Interviewer: The target is a stress-response A/B barrel domain-containing protein from Actinomycetes: MEEVLIVQFMRFAFREESTEEQKAHALELIRRTAAVESVAHSTVGRLLGDPAEGYTHGYSFGLADLDALERYMYDPVHLAGDPEILPHYAKLHVGVAVTDDPDPDLAAKISAVYEGKLARYPDWERLMTAIPEVRFG

The starting minibinder is: GKEISEEDMKEIERRALAIIRAFKENGRDGDKLYARLDALAKEISEYSLDSLKELDAFLGQNGNDSFEEMVFRSRVLALIKAKE

Here is the predicted structure of the unmutated complex.
């Protein structure tokens, strides 16, 4: 009955030098990543709202639990997409998550999943470091 | 293993943040960032498992918002995993 306990939000903007074709391809790959089995629902598109922070697009996805987040982060589709998506980002905000899970340690556990991927995948770390601005939380 | 004090944790945090600031201000050389954070992680690798866990908790409670802070914390987590 309860299929989603965690909703994660992301905002991003593409680099000025990325062509419209490159942006469209990256968006297609983002949508494929957002459609892997561990993701219950997702929306990828234009960010509506205050442009003052320079974000133009947004991405949300629903996950049943931490196990789903882990399967999402390590899904072969996601891993394959990272090197074709991340080089086009000028800004990335891995935003807050919303949850109905009462675990008081959930935020730390979510962070640990992200930190675990950094420790395990140096290529991902390099791709993320190359993004001019990345913010978590 | 070596035991960590609050003063040690504050100094480690200060050094990590200085390394990150230098990266952001000096052309964002990722190889240099990694080398300097790895060297700092090597210095702290002699702390006990409990001390490294305490350090990780300390680093997390300050609301670290930047990716580069998570890069350093991933080194601390790797040290913890190696000792478990």
């Amino acid at each position: 009955m309860e299929e989603v306990l965690i909703v994660q939000f992301m905002r991003f903007a593409f680099r000025e030098e990325s062509t419209e074709e490159q942006k469209a391809h990256a968006l297609e790959l983002i949508r494929r990543t957002a459609a892997v089995e561990s993701v219950a629902h997702s929306t990828v598109g234009r960010l509506l709202g205050d442009p003052a922070e320079g974000y133009t697009h947004g991405y949300s996805f629903g996950l049943a639990d931490l196990d789903a987040l882990e399967r999402y982060m390590y899904d072969p589709v996601h891993l394959a997409g990272d090197p074709e998506i991340l080089p086009h980002y000028a800004k990335l905000h891995v935003g807050v998550a919303v949850t109905d899970d009462p675990d008081p340690d959930l935020a730390a556990k979510i962070s640990a999943v992200y930190e675990g991927k950094l420790a395990r995948y140096p290529d991902w770390e390099r791709l993320m470091t190359a993004i001019p601005e990345v913010r978590f939380g | 293993g070596k035991e960590i004090s609050e003063e040690d944790m504050k100094e480690i945090e200060r050094r990590a943040l200085a390394i990150i600031r230098a990266f952001k201000e000096n052309g964002r050389d990722g190889d240099k960032l990694y080398a300097r954070l790895d060297a700092l992680a090597k210095e702290i690798s002699e702390y006990s498992l409990d001390s490294l866990k305490e350090l990780d908790a300390f680093l997390g409670q300050n609301g670290n918002d930047s990716f580069e802070e998570m890069v350093f914390r991933s080194r601390v987590l790797a040290l913890i995993k190696a000792k478990e």

Designer: Every structure and effect described here rests on computer prediction rather than measurement.

Interviewer: The first round makes F67->E and V71->S in the binder's fourth helix. What happens?

Designer: The design ranks far worse, so the start remains the running best. F67 lies against the target's L118, M128, T129, V134 and F136, and V71 against its E125. The variant cannot be placed reliably on the target. A charge probably suits that greasy patch poorly, but the two mutations cannot be judged separately.

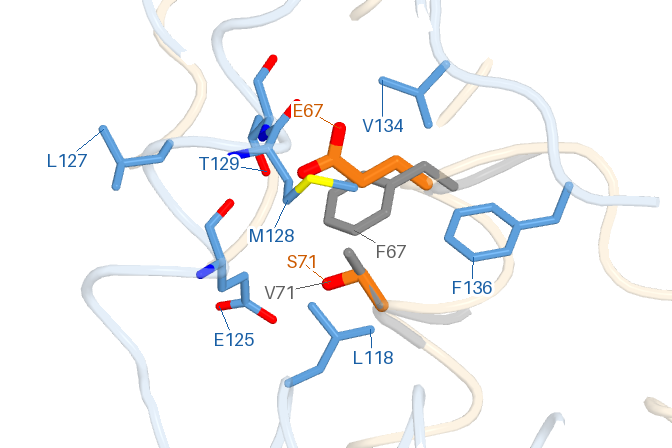
F67->E and V71->S overlaid on the earlier pose, with old side chains gray, new ones orange and target residues, including L118, E125 and F136, blue. Throughout, dashed lines are the polar contacts of just the one model drawn; the text goes by what most predictions agree on, which may be fewer bonds.

Interviewer: What about N64->D, in a binder loop?

Designer: Computed binding is about level, and the mutation is not kept. N64 only grazes target F136, and the aspartate has no lasting partner, so there seems little at stake here.

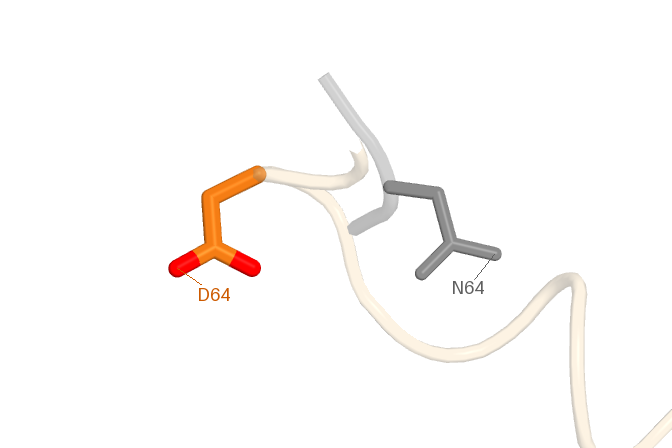
N64->D with the old binder overlaid on the new pose, and no target residue near enough to draw.

Interviewer: How does L77->F fare, in the fourth helix?

Designer: It ranks better and becomes the running best. Leucine touches only E115 on the target, whereas phenylalanine also reaches A112 and G116. Those small residues plausibly leave a shallow surface that a flat ring can cover.

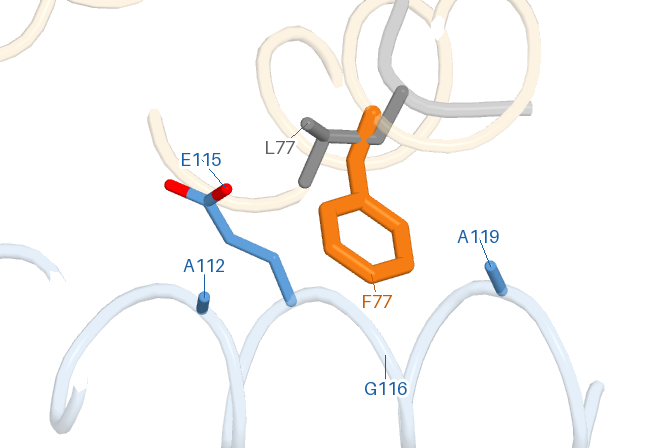
L77->F beside target A112, E115, G116 and A119.

Interviewer: And G30->A, in the second helix?

Designer: Computed binding goes up, and the alanine is carried forward. Glycine brushes target T129, and alanine only skims R126 and T129, but the neighbouring binder residue D31 gains a salt bridge to target R126. Alanine favors a helix more than glycine does, so it may help by steadying this segment.

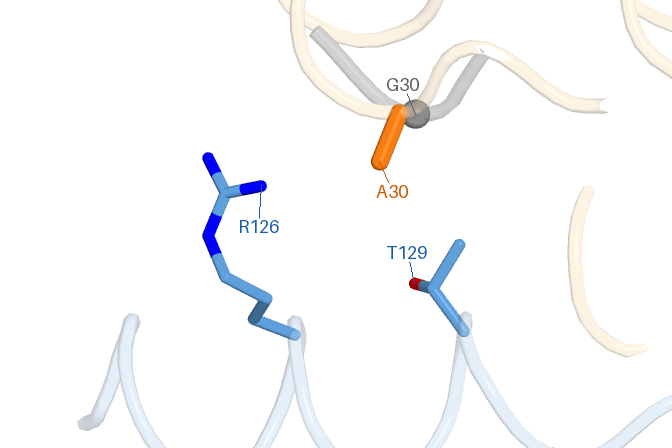
G30->A near target R126 and T129.

Interviewer: What does Y34->W do, further along that helix?

Designer: The modelled interface deteriorates sharply, so tyrosine stays. Y34 rests on the target's E125, R126 and T129, with hydrogen bonds to T129 and the E125 backbone. Tryptophan touches the same residues but makes neither bond, and the salt bridge from binder D31 disappears. A larger ring apparently cannot replace those polar contacts.

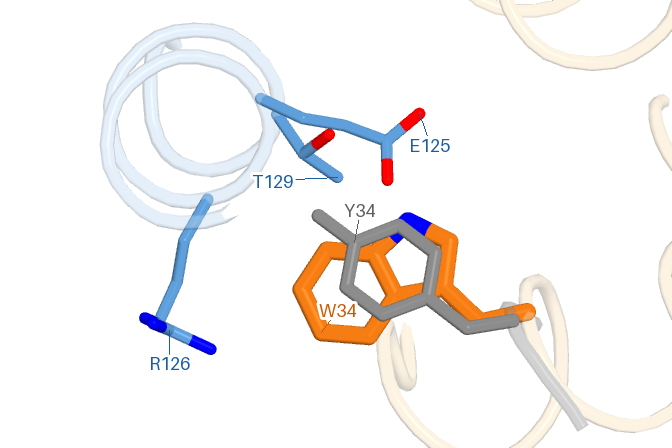
Y34->W with target E125, R126 and T129.

Interviewer: And Y34->R at the same position?

Designer: It is predicted to bind much more weakly than the running best and is dropped. Arginine forms a salt bridge with target E125, but brings its positive charge close to target R126. Tyrosine's hydrogen bonds and binder D31's bridge vanish again, and these costs seem to outweigh the new pairing.

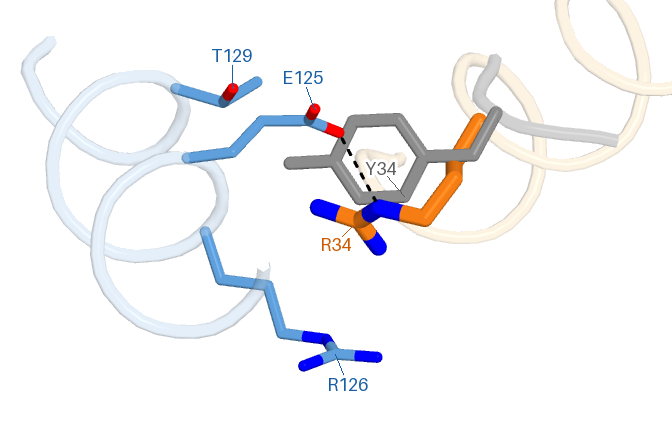
Y34->R with target E125, R126 and T129.

Interviewer: Back in the fourth helix, what comes of F77->R?

Designer: The ranking hardly moves, and F77 is retained. The ring's contacts with target A112, E115 and G116 give way to a salt bridge with E115, while binder D65 loses its backbone hydrogen bond to target F136. The charge pair may roughly make up for what is lost.

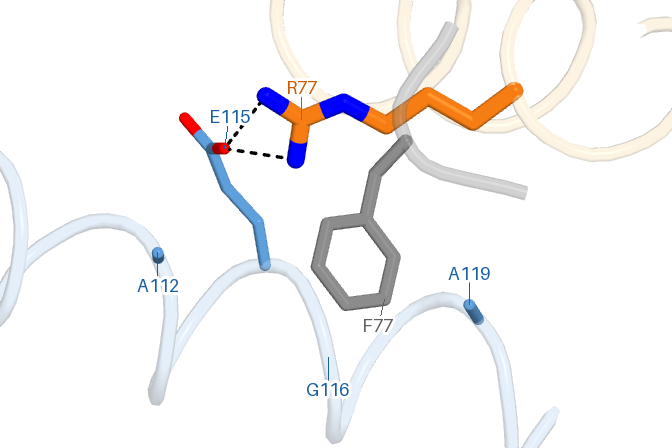
F77->R beside target A112, E115, G116 and A119.

Interviewer: What if R73->N and F77->D come together in that helix?

Designer: Predicted binding is essentially unchanged, and neither is adopted. Binder R73 leans on target E115 and forms a salt bridge with it, whereas asparagine scarcely reaches it. Aspartate gives up the ring's packing and puts a negative charge near that same glutamate. The contacts do not explain why this is tolerated.

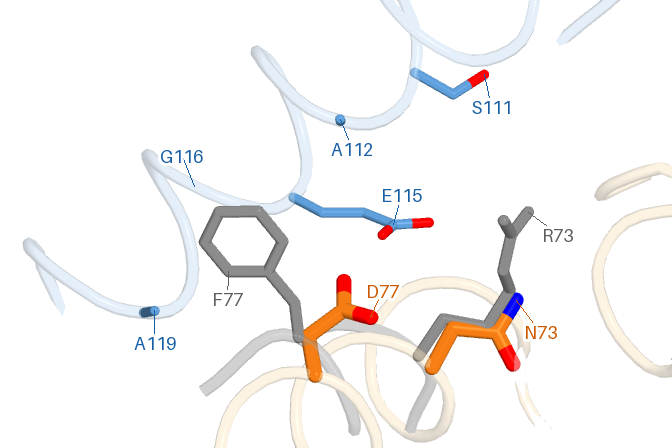
R73->N and F77->D near target S111, A112, E115 and G116.

Interviewer: How about D31->E, in the second helix?

Designer: It ranks about the same, so D31 stays. Both acids form a salt bridge with target R126, which suggests that this pairing can accommodate either side-chain length.

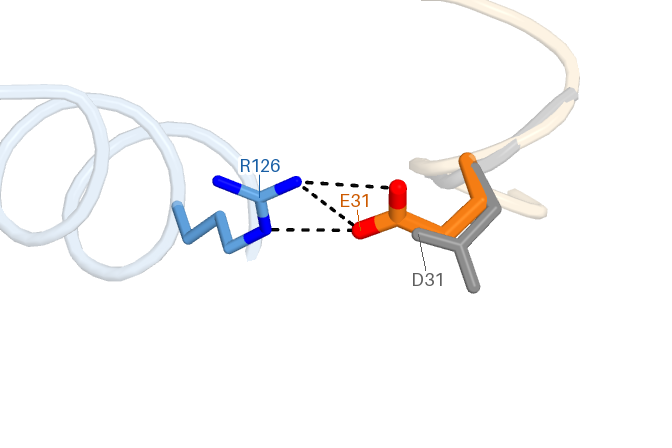
D31->E with target R126.

Interviewer: This round combines D31->W with F77->H. What is the result?

Designer: Computed binding goes down steeply, and both are discarded. Tryptophan trades the salt bridge to target R126 for a glancing touch. Histidine contacts target E115 and hydrogen-bonds to it, but no longer covers A112 or G116, and binder R73 loses its hold on E115. Position 77 has tolerated other residues, which casts suspicion on D31->W, though neither mutation is tested alone.

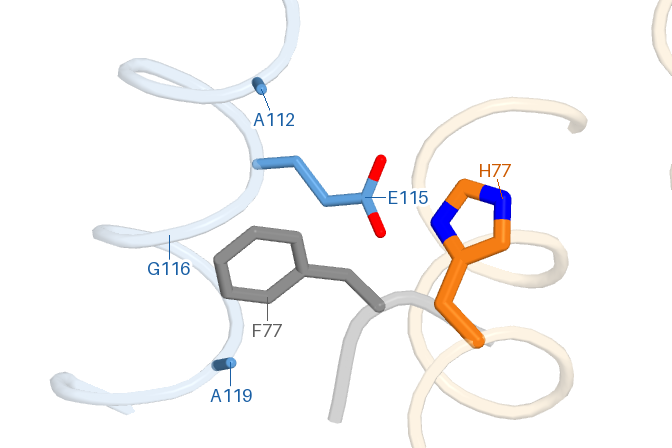
F77->H beside target A112, E115, G116 and A119.

Interviewer: What about D56->L in the third helix, with D65->P in the loop after it?

Designer: The modelled interface improves, making this the running best. D56 holds a negative charge near target E115, while leucine is neutral and only brushes it. Proline keeps the backbone hydrogen bond to target F136 and also nestles against that residue. Less repulsion, extra packing and a stiffer loop could each contribute, and the gain comes despite binder R73 losing its salt bridge to E115.

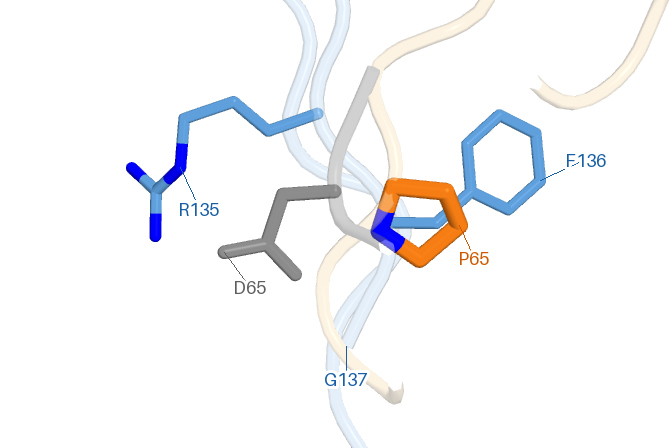
D65->P alongside target R135, F136 and G137.

Interviewer: What happens when the loop mutation R28->Y accompanies Y34->R?

Designer: The pair is predicted to diminish binding greatly and is left behind. Binder R28 hydrogen-bonds to the target backbone at T129, I131 and P132, but tyrosine there finds no stable contact. R34 bonds to target T129 and pairs with E125, again close to the like charge of R126. Binder F23 and P65 also lose their contacts. Y34->R is already very costly alone, so the share due to R28->Y is uncertain.

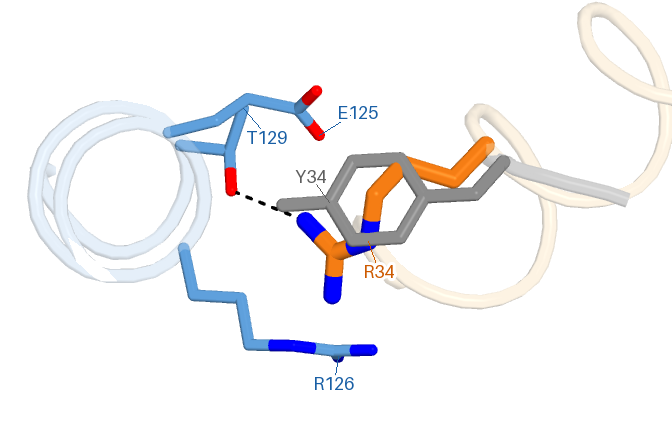
Y34->R near target E125, R126 and T129.

Interviewer: And M70->K with V71->K, in the fourth helix?

Designer: That variant ranks far worse, and the running best stands. M70 touches target F136, and V71 target E125. K70 still meets F136, adds E115 and hydrogen-bonds to target S111, while K71 bonds to target T129 instead. Meanwhile binder P65 loses its grip on F136. Two charges beside the hydrophobic patch may cost more than their new bonds return.

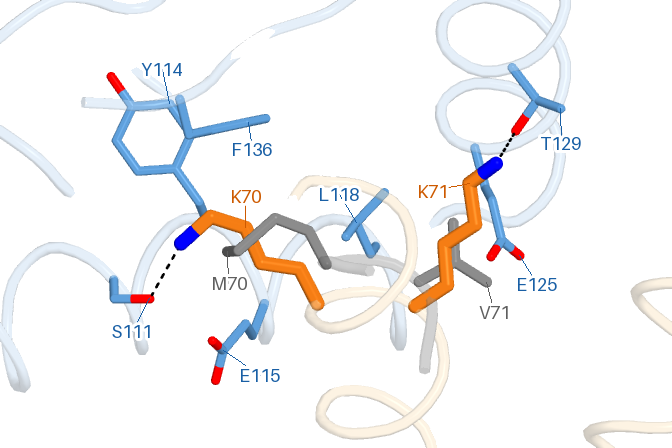
M70->K and V71->K among target residues including S111, E115, E125, T129 and F136.

Interviewer: What does S74->N do in that helix?

Designer: It is predicted to bind more weakly, so serine remains. S74 fits against target E115 and L118. Asparagine keeps the L118 contact and hydrogen-bonds to E115, but binder R73 and F77 lose packing on E115, and F77 also leaves target G116. The larger side chain may be crowding its neighbours off the target helix.

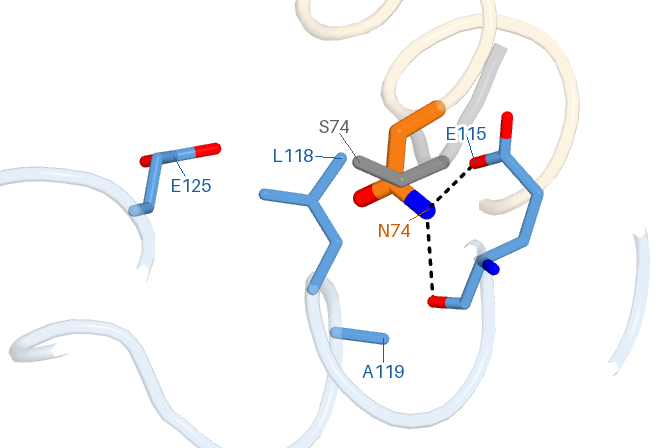
S74->N with target E115, L118, A119 and E125.

Interviewer: And next door, R75->G?

Designer: Computed binding falls a long way, and R75 is kept. Its salt bridge to target E125 is lost, and glycine offers no contact in exchange. That points to an important charge pair, although glycine may also loosen the helix.

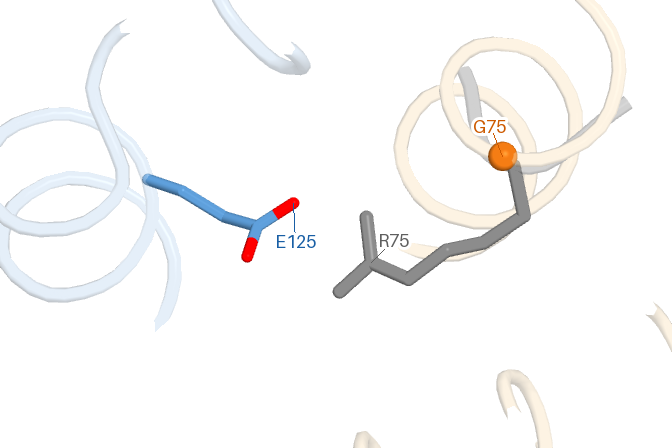
R75->G with target E125.

Interviewer: How does F67->I fare, early in the same helix?

Designer: It is predicted to boost binding and becomes the running best. Isoleucine keeps the contacts with target L118, M128, V134 and F136 and the backbone hydrogen bond to V134, while shedding those with the more polar E125 and T129. Binder S74 now also reaches target A119. A more compact hydrophobic side chain may let the helix settle more snugly.

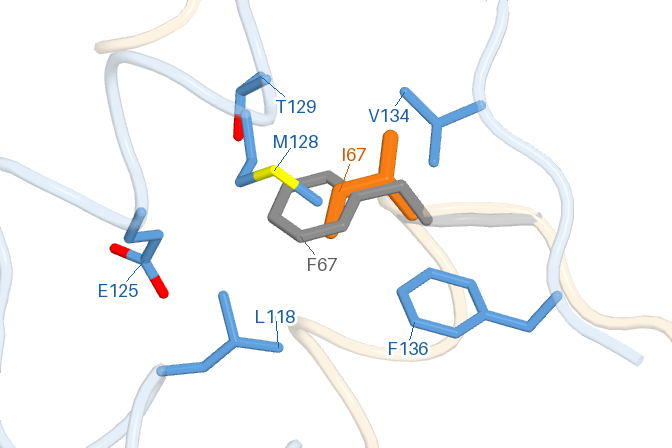
F67->I among target L118, E125, M128, T129, V134 and F136.

Interviewer: What is the effect of F77->W?

Designer: The ranking is much the same, so phenylalanine stays. Tryptophan covers target A112, E115 and G116 as before and extends to A119 and R120. The wider footprint brings no clear predicted gain, and the contacts do not show why.

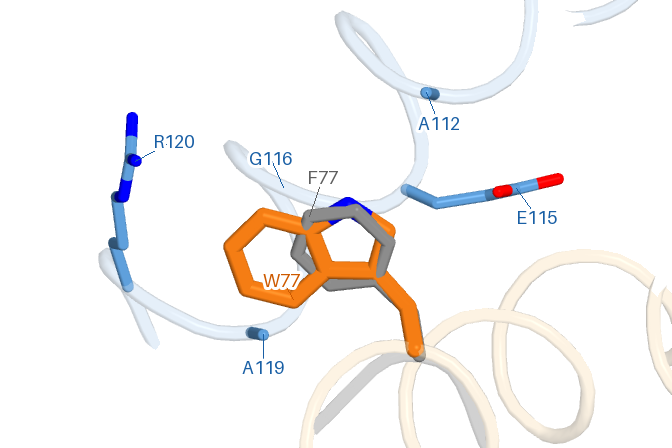
F77->W beside target A112, E115, G116, A119 and R120.

Interviewer: Which design is best overall?

Designer: The one carrying G30->A, D56->L, D65->P, F67->I and L77->F. It ranks far better than the start, and its interface is predicted with confidence. Its sequence is: GKEISEEDMKEIERRALAIIRAFKENGRDADKLYARLDALAKEISEYSLDSLKELLAFLGQNGNPSIEEMVFRSRVFALIKAKE

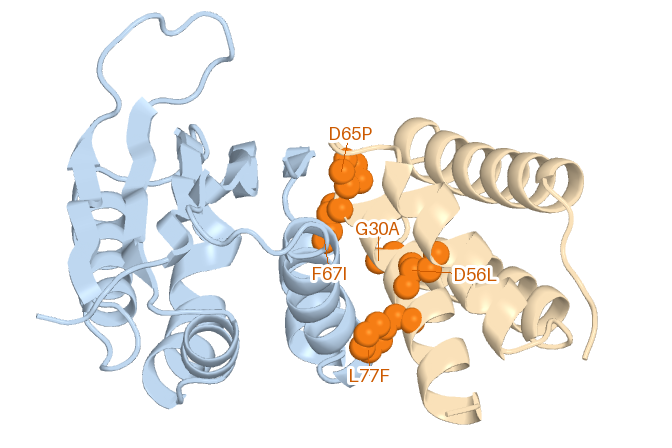
The whole final complex, with the target pale blue, the binder pale orange and side chains that differ from the start as orange spheres.

Interviewer: So what does this target want from a binder?

Designer: The predictions favor a hydrophobic centre with well-placed polar contacts around it. At binder position 67, isoleucine suits the target's L118, M128, V134 and F136 patch better than phenylalanine, with uncharged M70 and V71 nearby. They favor tyrosine at 34, for both packing and hydrogen bonding, and arginine at 75, facing target E125. Either acid at 31 pairs with target R126, and binder R28 holds the target backbone, though its contribution is never isolated.

Around those, the predictions prefer alanine to glycine at binder position 30, a small serine at 74, and leucine at 56 together with proline at 65. Phenylalanine outranks leucine at 77, but arginine and tryptophan do about as well as phenylalanine, so a ring is not essential.

They argue against replacing Y34 with tryptophan or arginine and against stripping away R75's side chain. The paired mutations also warn against putting charges in or beside the hydrophobic centre. A new hydrogen bond or salt bridge is no assurance of better predicted binding, especially when neighbouring contacts are lost along the way.